Side-chain changes in a nanobody against a Fido domain-containing protein

Our target is a Fido domain-containing protein from Actinomycetota, with this sequence: MKPLLPIPYEVVLRIHEDQIEKFGGMPGIRDEGLLESALAQPFASFGGVELYPSVVAKAARYGYGIIKNHPFADGNKRTGTALMFTFLRANGVRFKPRIEESYDVIITLAEGSMSYEELVSWIEAQI

Our binder is a 124-residue nanobody, which starts as: QVQLVETGGGLVQPGGSLRLSCAASGFIFDKDIMGWARQVPGKGLEWVSYISGSGYATYQSSVKGRFTISRDNAKSTVYLQMNSLKPEDTAVYYCARYGVEISGSSYRIVEDYWGQGTQVTVSS

In silico complex, binder last:
Amino acid sequence: MKPLLPIPYEVVLRIHEDQIEKFGGMPGIRDEGLLESALAQPFASFGGVELYPSVVAKAARYGYGIIKNHPFADGNKRTGTALMFTFLRANGVRFKPRIEESYDVIITLAEGSMSYEELVSWIEAQI
Amino acid sequence: QVQLVETGGGLVQPGGSLRLSCAASGFIFDKDIMGWARQVPGKGLEWVSYISGSGYATYQSSVKGRFTISRDNAKSTVYLQMNSLKPEDTAVYYCARYGVEISGSSYRIVEDYWGQGTQVTVSS
């Protein structure tokens, strides 16, 4: 029996560094508290019940949280997206969205026009 | 070959404290992620805390501020200090070891090992 685990912090930082190295931008964390909050939220519980129990729900919360919290100096959209995809892959979920649709979703999310629930629905449609 | 042995469970009153220990053998302790999960009666298995090889600790929100995970690499032991215990913390607590493979900007959990569990009961 195996619980779902948080993305290891070292992996989160490596993913961000990789996004900056490949696509440019200012490295580093802008707000450590907002980063910690975004990374903790997928595993939040209330009364012993997880708020985001499924792999998809947690992956979406990672993407949503990083993009909305903007914890890095640059690359928050790219990093949030990469964390979401990486979590899905690490937990055996095959997720292959169309490239152009992915861009549209990420932009809509960053502009504040997409809800967390809409992001979950979009991921589920791509599986 | 890999062994994890938990100790420190027991019966405690609400507001009390317990310290769980997990003695590990059969692997290179200081590079792997170690953690605690719990089986709450009627609710399934949930993670509680983990600590990376470099010492970065993460906690489930319901225990953050009350529980502290730590590791002593010299003794190959991981600890869970549990303070301000509540009845909802009643569970079987399992120590776990997770092997992580990192490839560029991706990862996978490749091996997981579990101890036998130790019962923690919080009741008046």
């Amino acid at each position: 029996m195996k619980p779902l685990l948080p993305i290891p912090y070292e992996v989160v930082l490596r993913i961000h560094e990789d996004q900056i190295e490949k696509f440019g931008g200012m490295p580093g964390i802008r707000d450590e508290g907002l980063l910690e909050s975004a990374l903790a939220q997928p595993f939040a519980s209330f009364g012993g019940v997880e708020l985001y129990p499924s792999v998809v729900a947690k992956a979406a919360r990672y993407g949503y949280g990083i993009i909305k919290n903007h914890p890095f100096a640059d690359g928050n959209k790219r990093t949030g997206t990469a964390l979401m995809f990486t979590f899905l892959r690490a937990n055996g979920v095959r997720f292959k969205p169309r490239i152009e649709e992915s861009y549209d979703v990420i932009i809509t999310l960053a502009e504040g026009s997409m809800s967390y629930e809409e992001l979950v629905s979009w991921i589920e449609a791509q599986i | 070959q890999v062994q994890l042995v938990e100790t420190g469970g027991g019966l405690v009153q609400p507001g009390g404290s317990l310290r769980l220990s997990c003695a590990a053998s059969g692997f290179i302790f200081d590079k792997d992620i170690m953690g605690w999960a719990r089986q709450v009666p009627g609710k399934g298995l949930e993670w509680v805390s983990y600590i990376s090889g470099s010492g970065y600790a993460t906690y489930q929100s319901s225990v953050k501020g009350r529980f502290t995970i730590s590791r002593d690499n010299a003794k190959s032991t991981v600890y869970l200090q549990m303070n301000s215990l509540k009845p909802e913390d009643t569970a079987v607590y399992y120590c776990a070891r997770y092997g992580v493979e990192i490839s560029g900007s991706s990862y996978r959990i490749v091996e997981d090992y579990w101890g036998q569990g130790t019962q923690v009961t919080v009741s008046s």

Numbering is sequential along each chain, with no antibody scheme applied. The site centers on the target's N-terminal loop, K2 to P8, and the helix that follows, with further contacts around target F43 and T86. The nanobody meets it with all three CDR loops and part of its framework. The structures are computed rather than measured, and so is every verdict on whether binding rises, falls or holds.

1. We begin with Y107I in CDR3, where the tyrosine lies against target I7, P8, V11, T86 and A90. One would expect this candidate to bind far more weakly than the starting design. It cannot be placed reliably on the target, perhaps because a short, branched side chain cannot cover the surface that the ring does. We keep the tyrosine.

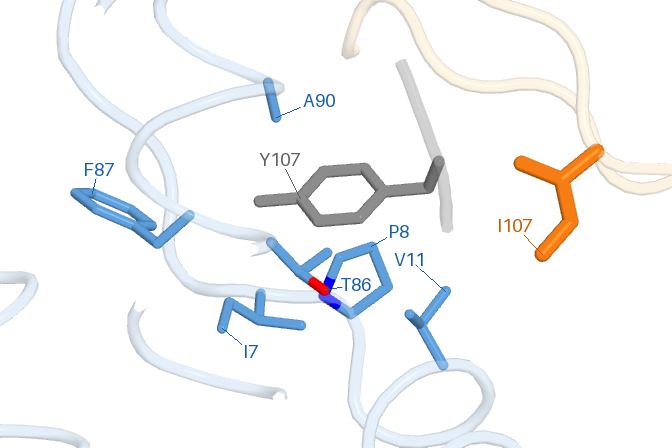
Y107I is laid onto the earlier design's pose, with the old side chain gray, the new one orange, and target I7, P8, V11, T86, F87 and A90 blue. Here and below, any dashes link polar atoms that lie close in one sampled model; the discussion ignores those that don't recur across predictions.

2. F29S changes a CDR1 phenylalanine that has no lasting contact with the target. The mutation likely favors complex formation. The serine makes no lasting contact either, although binder S54 gains a backbone hydrogen bond to target E10. The effect may be indirect, through how the loops settle. This becomes the best design so far.

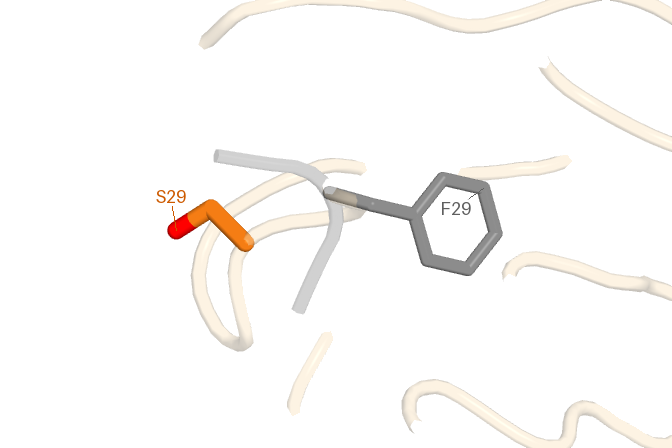
F29S is shown with no target residue close enough to draw.

3. Next is S54H+D112W. In CDR2, S54 touches target E10 and makes a backbone hydrogen bond with it, while in CDR3, D112 forms a salt bridge with target K2. The pair is expected to lower affinity sharply, and we drop it. No dependable bound arrangement emerges. Losing the charge partner of K2 is a plausible cause, but we cannot separate the two mutations.

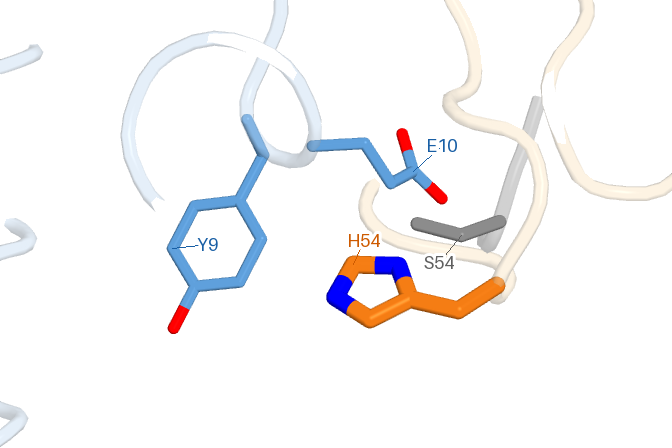
S54H is shown beside target Y9 and E10.

4. Y107F removes the hydroxyl from the ring that meets target I7, P8, V11, T86 and A90. With the best design so far as the baseline, predicted affinity stays about level. Phenylalanine retains all those contacts, suggesting that the ring matters more than the hydroxyl. Elsewhere, binder K43 reaches target G48, and binder S105 loses its hydrogen bond to target D18. We stay with tyrosine.

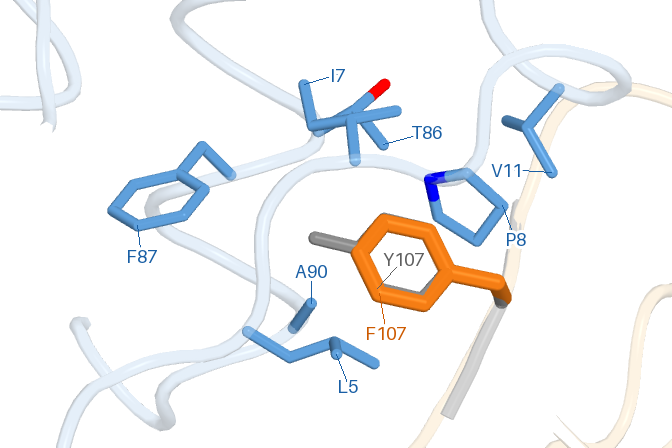
Y107F is shown among target L5, I7, P8, V11, T86, F87 and A90.

5. Y50R replaces a CDR2 tyrosine that rests on target L5 and P6. The computed verdict is that affinity goes far down, so Y50 stays. We have no trustworthy complex to inspect, but burying a charge against leucine and proline is probably costly.

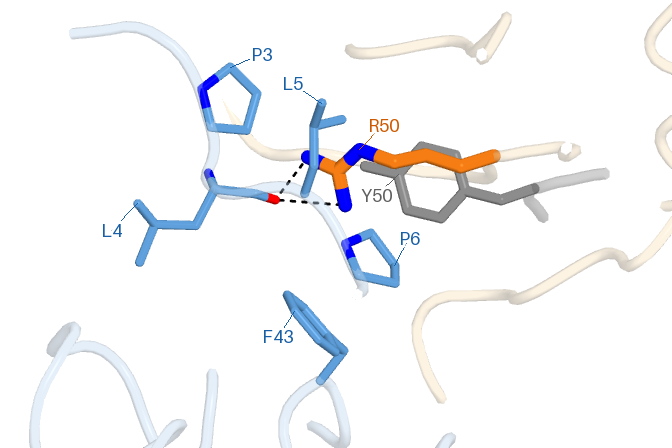
Y50R is shown near target P3, L4, L5, P6 and F43.

6. Y107Q puts a polar amide where the binder's ring contacts target I7, P8, V11, T86 and A90. One would expect much weaker binding than for the best design so far, and we set it aside. As with isoleucine, the binder finds no convincing placement. Taken together, the substitutions suggest that this largely nonpolar patch needs an aromatic ring.

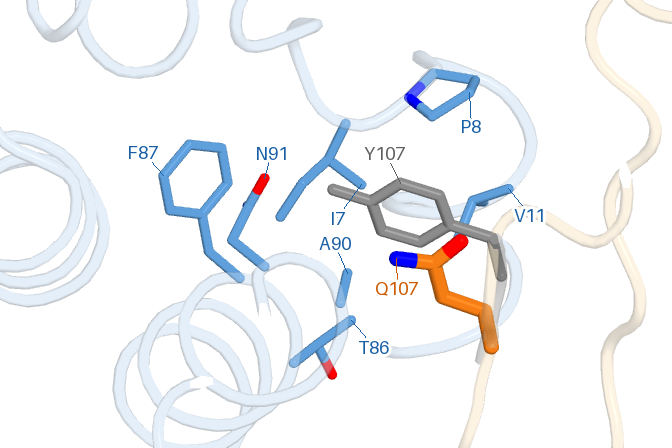
Y107Q is shown with target I7, P8, V11, T86, F87, A90 and N91.

7. I33V+M34A shrinks two CDR1 neighbors. I33 touches target L5 and P8, while M34 has no regular partner on the target. The pair likely favors complex formation by a wide margin. V33 keeps only P8, and A34 stays out of contact. Framework E46 now meets target S45 and G48, and framework W47 reaches target L5, while binder Y107 and D112 lose packing against target P8 and K2, respectively. Smaller side chains may let the framework sit closer, though neither mutation can take the credit alone. We carry both forward.

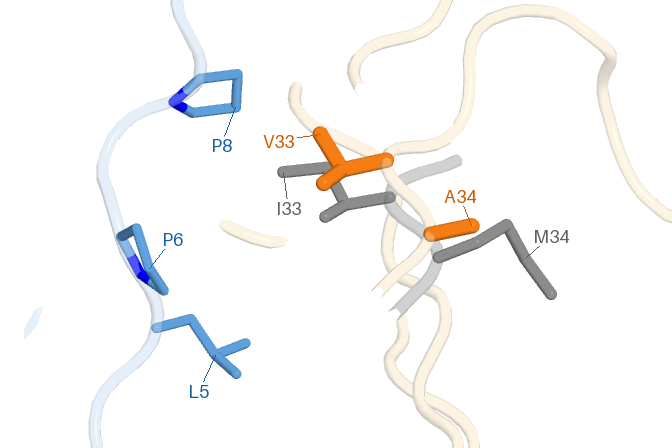
I33V+M34A is shown beside target L5, P6 and P8.

8. Y98M changes a CDR3 tyrosine that contacts target L5 and P8 and hydrogen-bonds to the backbone of target P6. This is expected to lower affinity greatly. Methionine holds only L5, and contacts elsewhere are both gained and lost. Hydrophobicity alone apparently cannot replace the ring and its hydroxyl, so we keep Y98.

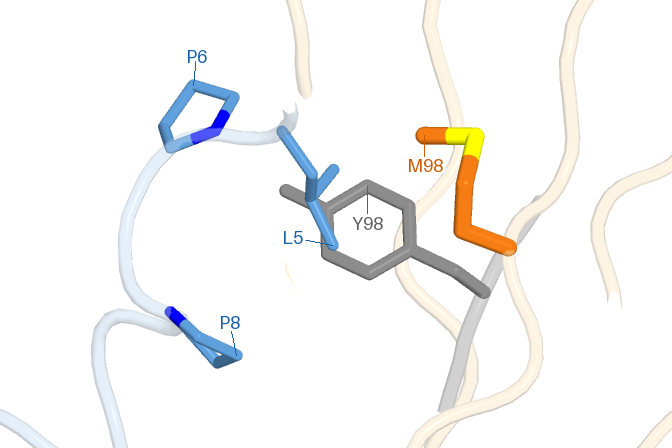
Y98M is shown against target L5, P6 and P8.

9. D112E lengthens the binder's acidic side chain that pairs with target K2 and touches target L5. Relative to the best design so far, modelled affinity is about unchanged. Glutamate keeps both interactions and also lies along K2, suggesting that either length can deliver the charge. We retain aspartate.

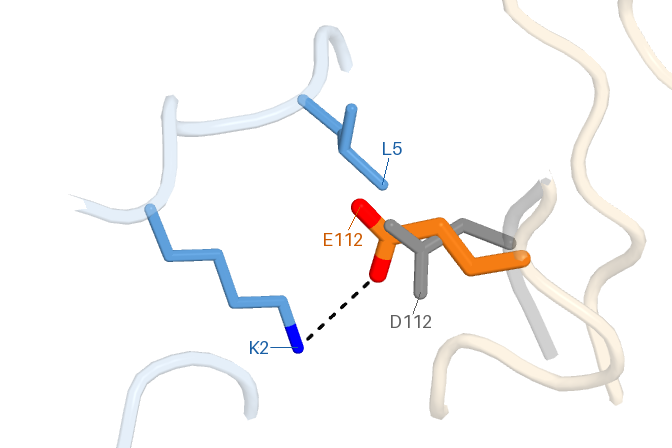
D112E is shown with target K2 and L5.

10. Y98D puts an acid in place of the binder ring that contacts target L5 and P8 and bonds to the P6 backbone. The prediction is a steep fall in affinity, and we leave it behind. Aspartate touches L5 and forms a salt bridge with target K2, but the binder shifts, losing framework contacts with target P6, S45 and V49. The new charge pair seems a poor exchange for the tyrosine's fit.

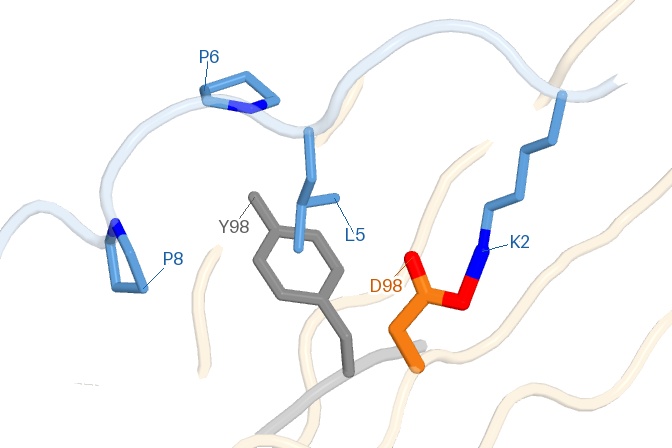
Y98D is shown near target K2, L5, P6 and P8.

11. S103E+E111Y alters two CDR3 residues, neither in sustained contact with the target. One would expect this candidate to bind more tightly than the best design so far. The new side chains also lack steady partners. Binder S106 gains a hydrogen bond to target T86, while binder W47 and V100 lose touch with target L5 and V11, respectively. These contacts do not readily explain the gain or assign it to either mutation. Both go forward.

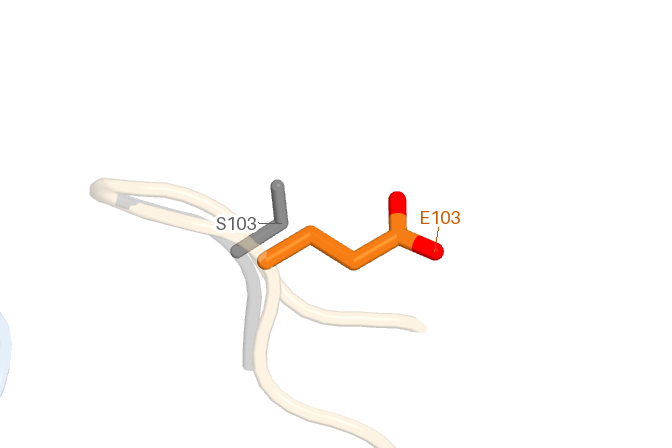
S103E is shown with no target residue near enough to draw.

12. I102V trims a CDR3 side chain that leans on target V11 and R14. It likely leaves complex formation unaffected. Valine reaches both residues, so the extra carbon seems dispensable. Binder S105 gains a backbone hydrogen bond to target D18, and binder S106 loses its bond to target T86. We keep isoleucine.

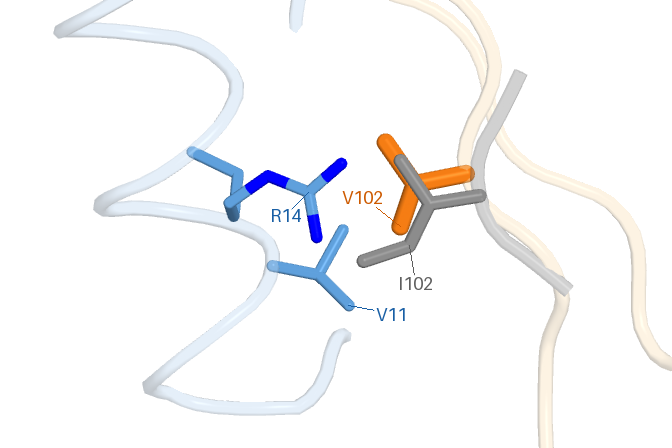
I102V is shown beside target V11 and R14.

13. Now consider Y56F+S106R. Binder Y56, in CDR2, contacts target Y9, and binder S106 hydrogen-bonds to target T86. The pair is expected to leave affinity intact. F56 keeps Y9 and adds target E36, while R106 lies against target R89 despite their like charges. Nearby, CDR3 loses hydrogen bonds to target D18 and Q19 and trades one backbone bond to T86 for another. Gains and losses may cancel, and we adopt neither mutation.

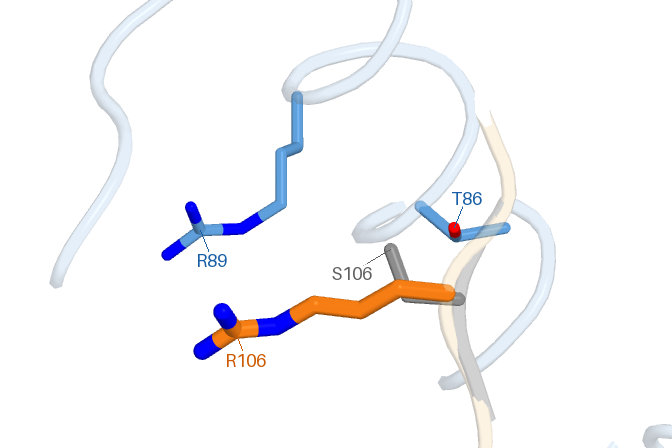
S106R is shown with target T86 and R89.

14. S54R replaces the binder serine that touches target E10 and bonds to it through both side chain and backbone. Against the best design so far, predicted affinity stays at baseline. Arginine keeps the backbone bond and the packing, but shows no salt bridge. The serine hydroxyl therefore looks optional, and the room for a large residue hints that D112W was the trouble in candidate 3, although histidine itself is not tested alone. S54 stays.

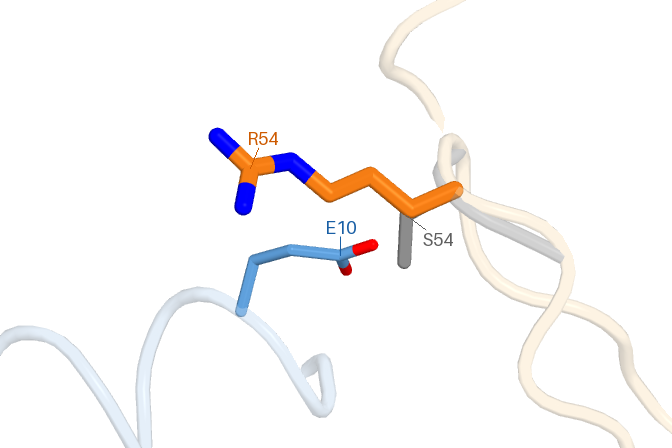
S54R is shown next to target E10.

15. In A34S+D112E, the binder's alanine has no persistent target contact, while its aspartate touches target K2 and L5 and pairs with the lysine's charge. The computed affinity comes out flat. S34 remains off the interface, and E112 reproduces the aspartate's contacts. Both changes appear conservative enough to tolerate, and neither is carried forward.

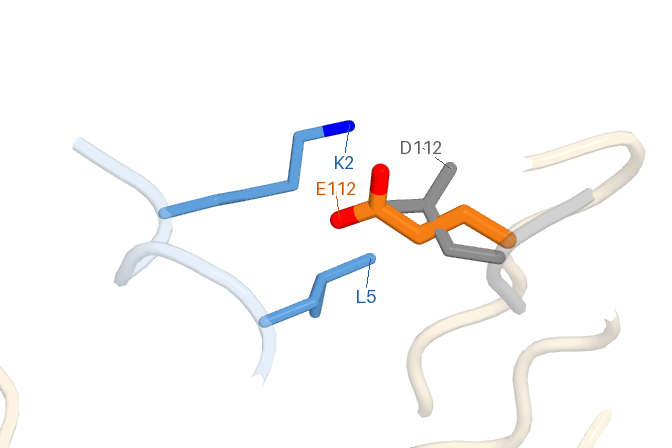
D112E is shown beside target K2 and L5.

16. S106D places an acid where the binder's serine hydrogen-bonds to target T86. One would expect it to bind about as tightly as the best design so far. Aspartate keeps that bond and adds a salt bridge to target R89. Since candidates with either charge here come out level, water may screen the interaction enough to make it minor. We keep serine.

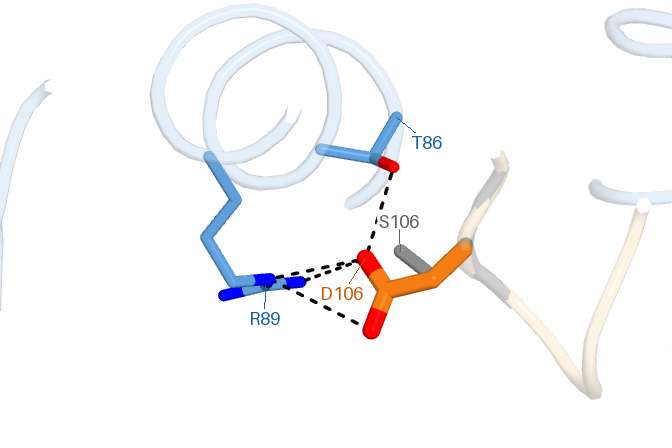
S106D is shown near target T86 and R89.

17. S52R+Y107Q changes two loops. In CDR2, S52 hydrogen-bonds to target E10, and in CDR3, Y107 contacts target I7, V11, T86 and A90, with a backbone bond to T86. The pair likely disfavors complex formation strongly, and we discard it. Its position on the target is uncertain. Y107Q was damaging alone and could account for this, so we learn little about S52R.

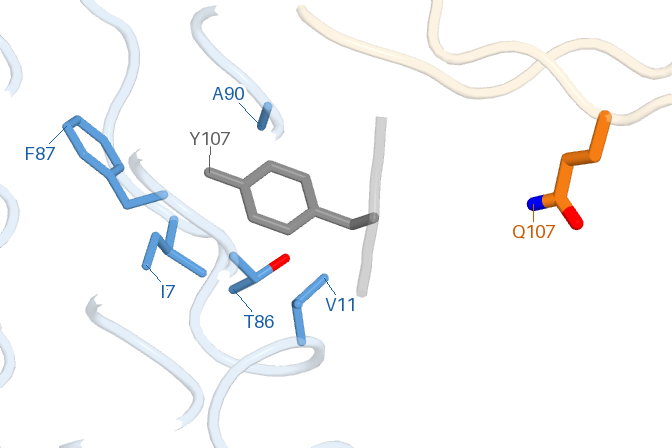
Y107Q is laid onto the earlier design's pose, beside target I7, V11, T86, F87 and A90.

18. Y98H puts a smaller, more polar ring where the binder's tyrosine touches target L5, P6 and P8 and bonds to the P6 backbone. It is expected to lower affinity, so we keep tyrosine. Histidine contacts only L5. The setback is milder than with methionine or aspartate, albeit on a different background, so a ring may help even without the tyrosine's reach.

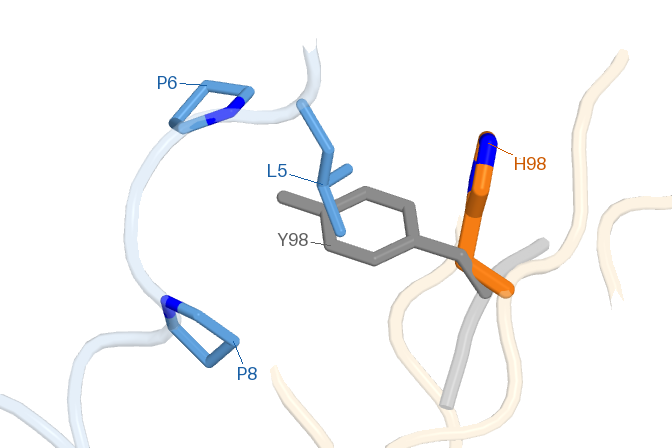
Y98H is shown against target L5, P6 and P8.

The best design overall is candidate 11, which carries F29S+I33V+M34A+S103E+E111Y. It is predicted to bind far better than the start, with a confidently modelled interface. Its sequence is: QVQLVETGGGLVQPGGSLRLSCAASGFISDKDVAGWARQVPGKGLEWVSYISGSGYATYQSSVKGRFTISRDNAKSTVYLQMNSLKPEDTAVYYCARYGVEIEGSSYRIVYDYWGQGTQVTVSS

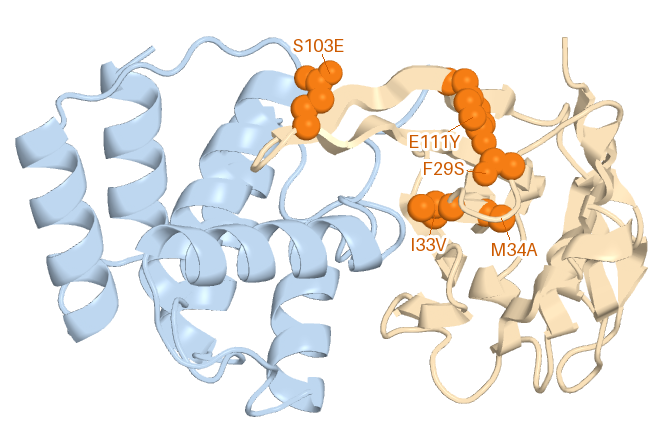
The whole final complex is shown with the target pale blue, the binder pale orange, and side chains that differ from the start as orange spheres.

So what does this target want? The predictions favor aromatic side chains against its proline-rich N-terminal loop and the neighboring helices. Binder position 98 prefers tyrosine, which combines packing with a hydrogen bond to the target's P6 backbone. Position 107 accepts tyrosine or phenylalanine, and position 50 does far better with tyrosine than with arginine. Framework L45, W47 and W114 also cover that loop, though no candidate tests them.

Around this core, the predictions support either acid at binder position 112, facing target K2, and the modelled complex has binder S52 and S54 bonding to target E10. Binder positions 54, 56, 102 and 106 tolerate some change. The predicted gains come from the edge of the interface or outside it: a smaller residue at 29, smaller residues at 33 and 34 together, and the paired change at 103 and 111. Avoid giving up the rings at 50, 98 and 107, be wary of replacing the acid at 112 with a bulky residue, and do not count on an added salt bridge to raise predicted affinity.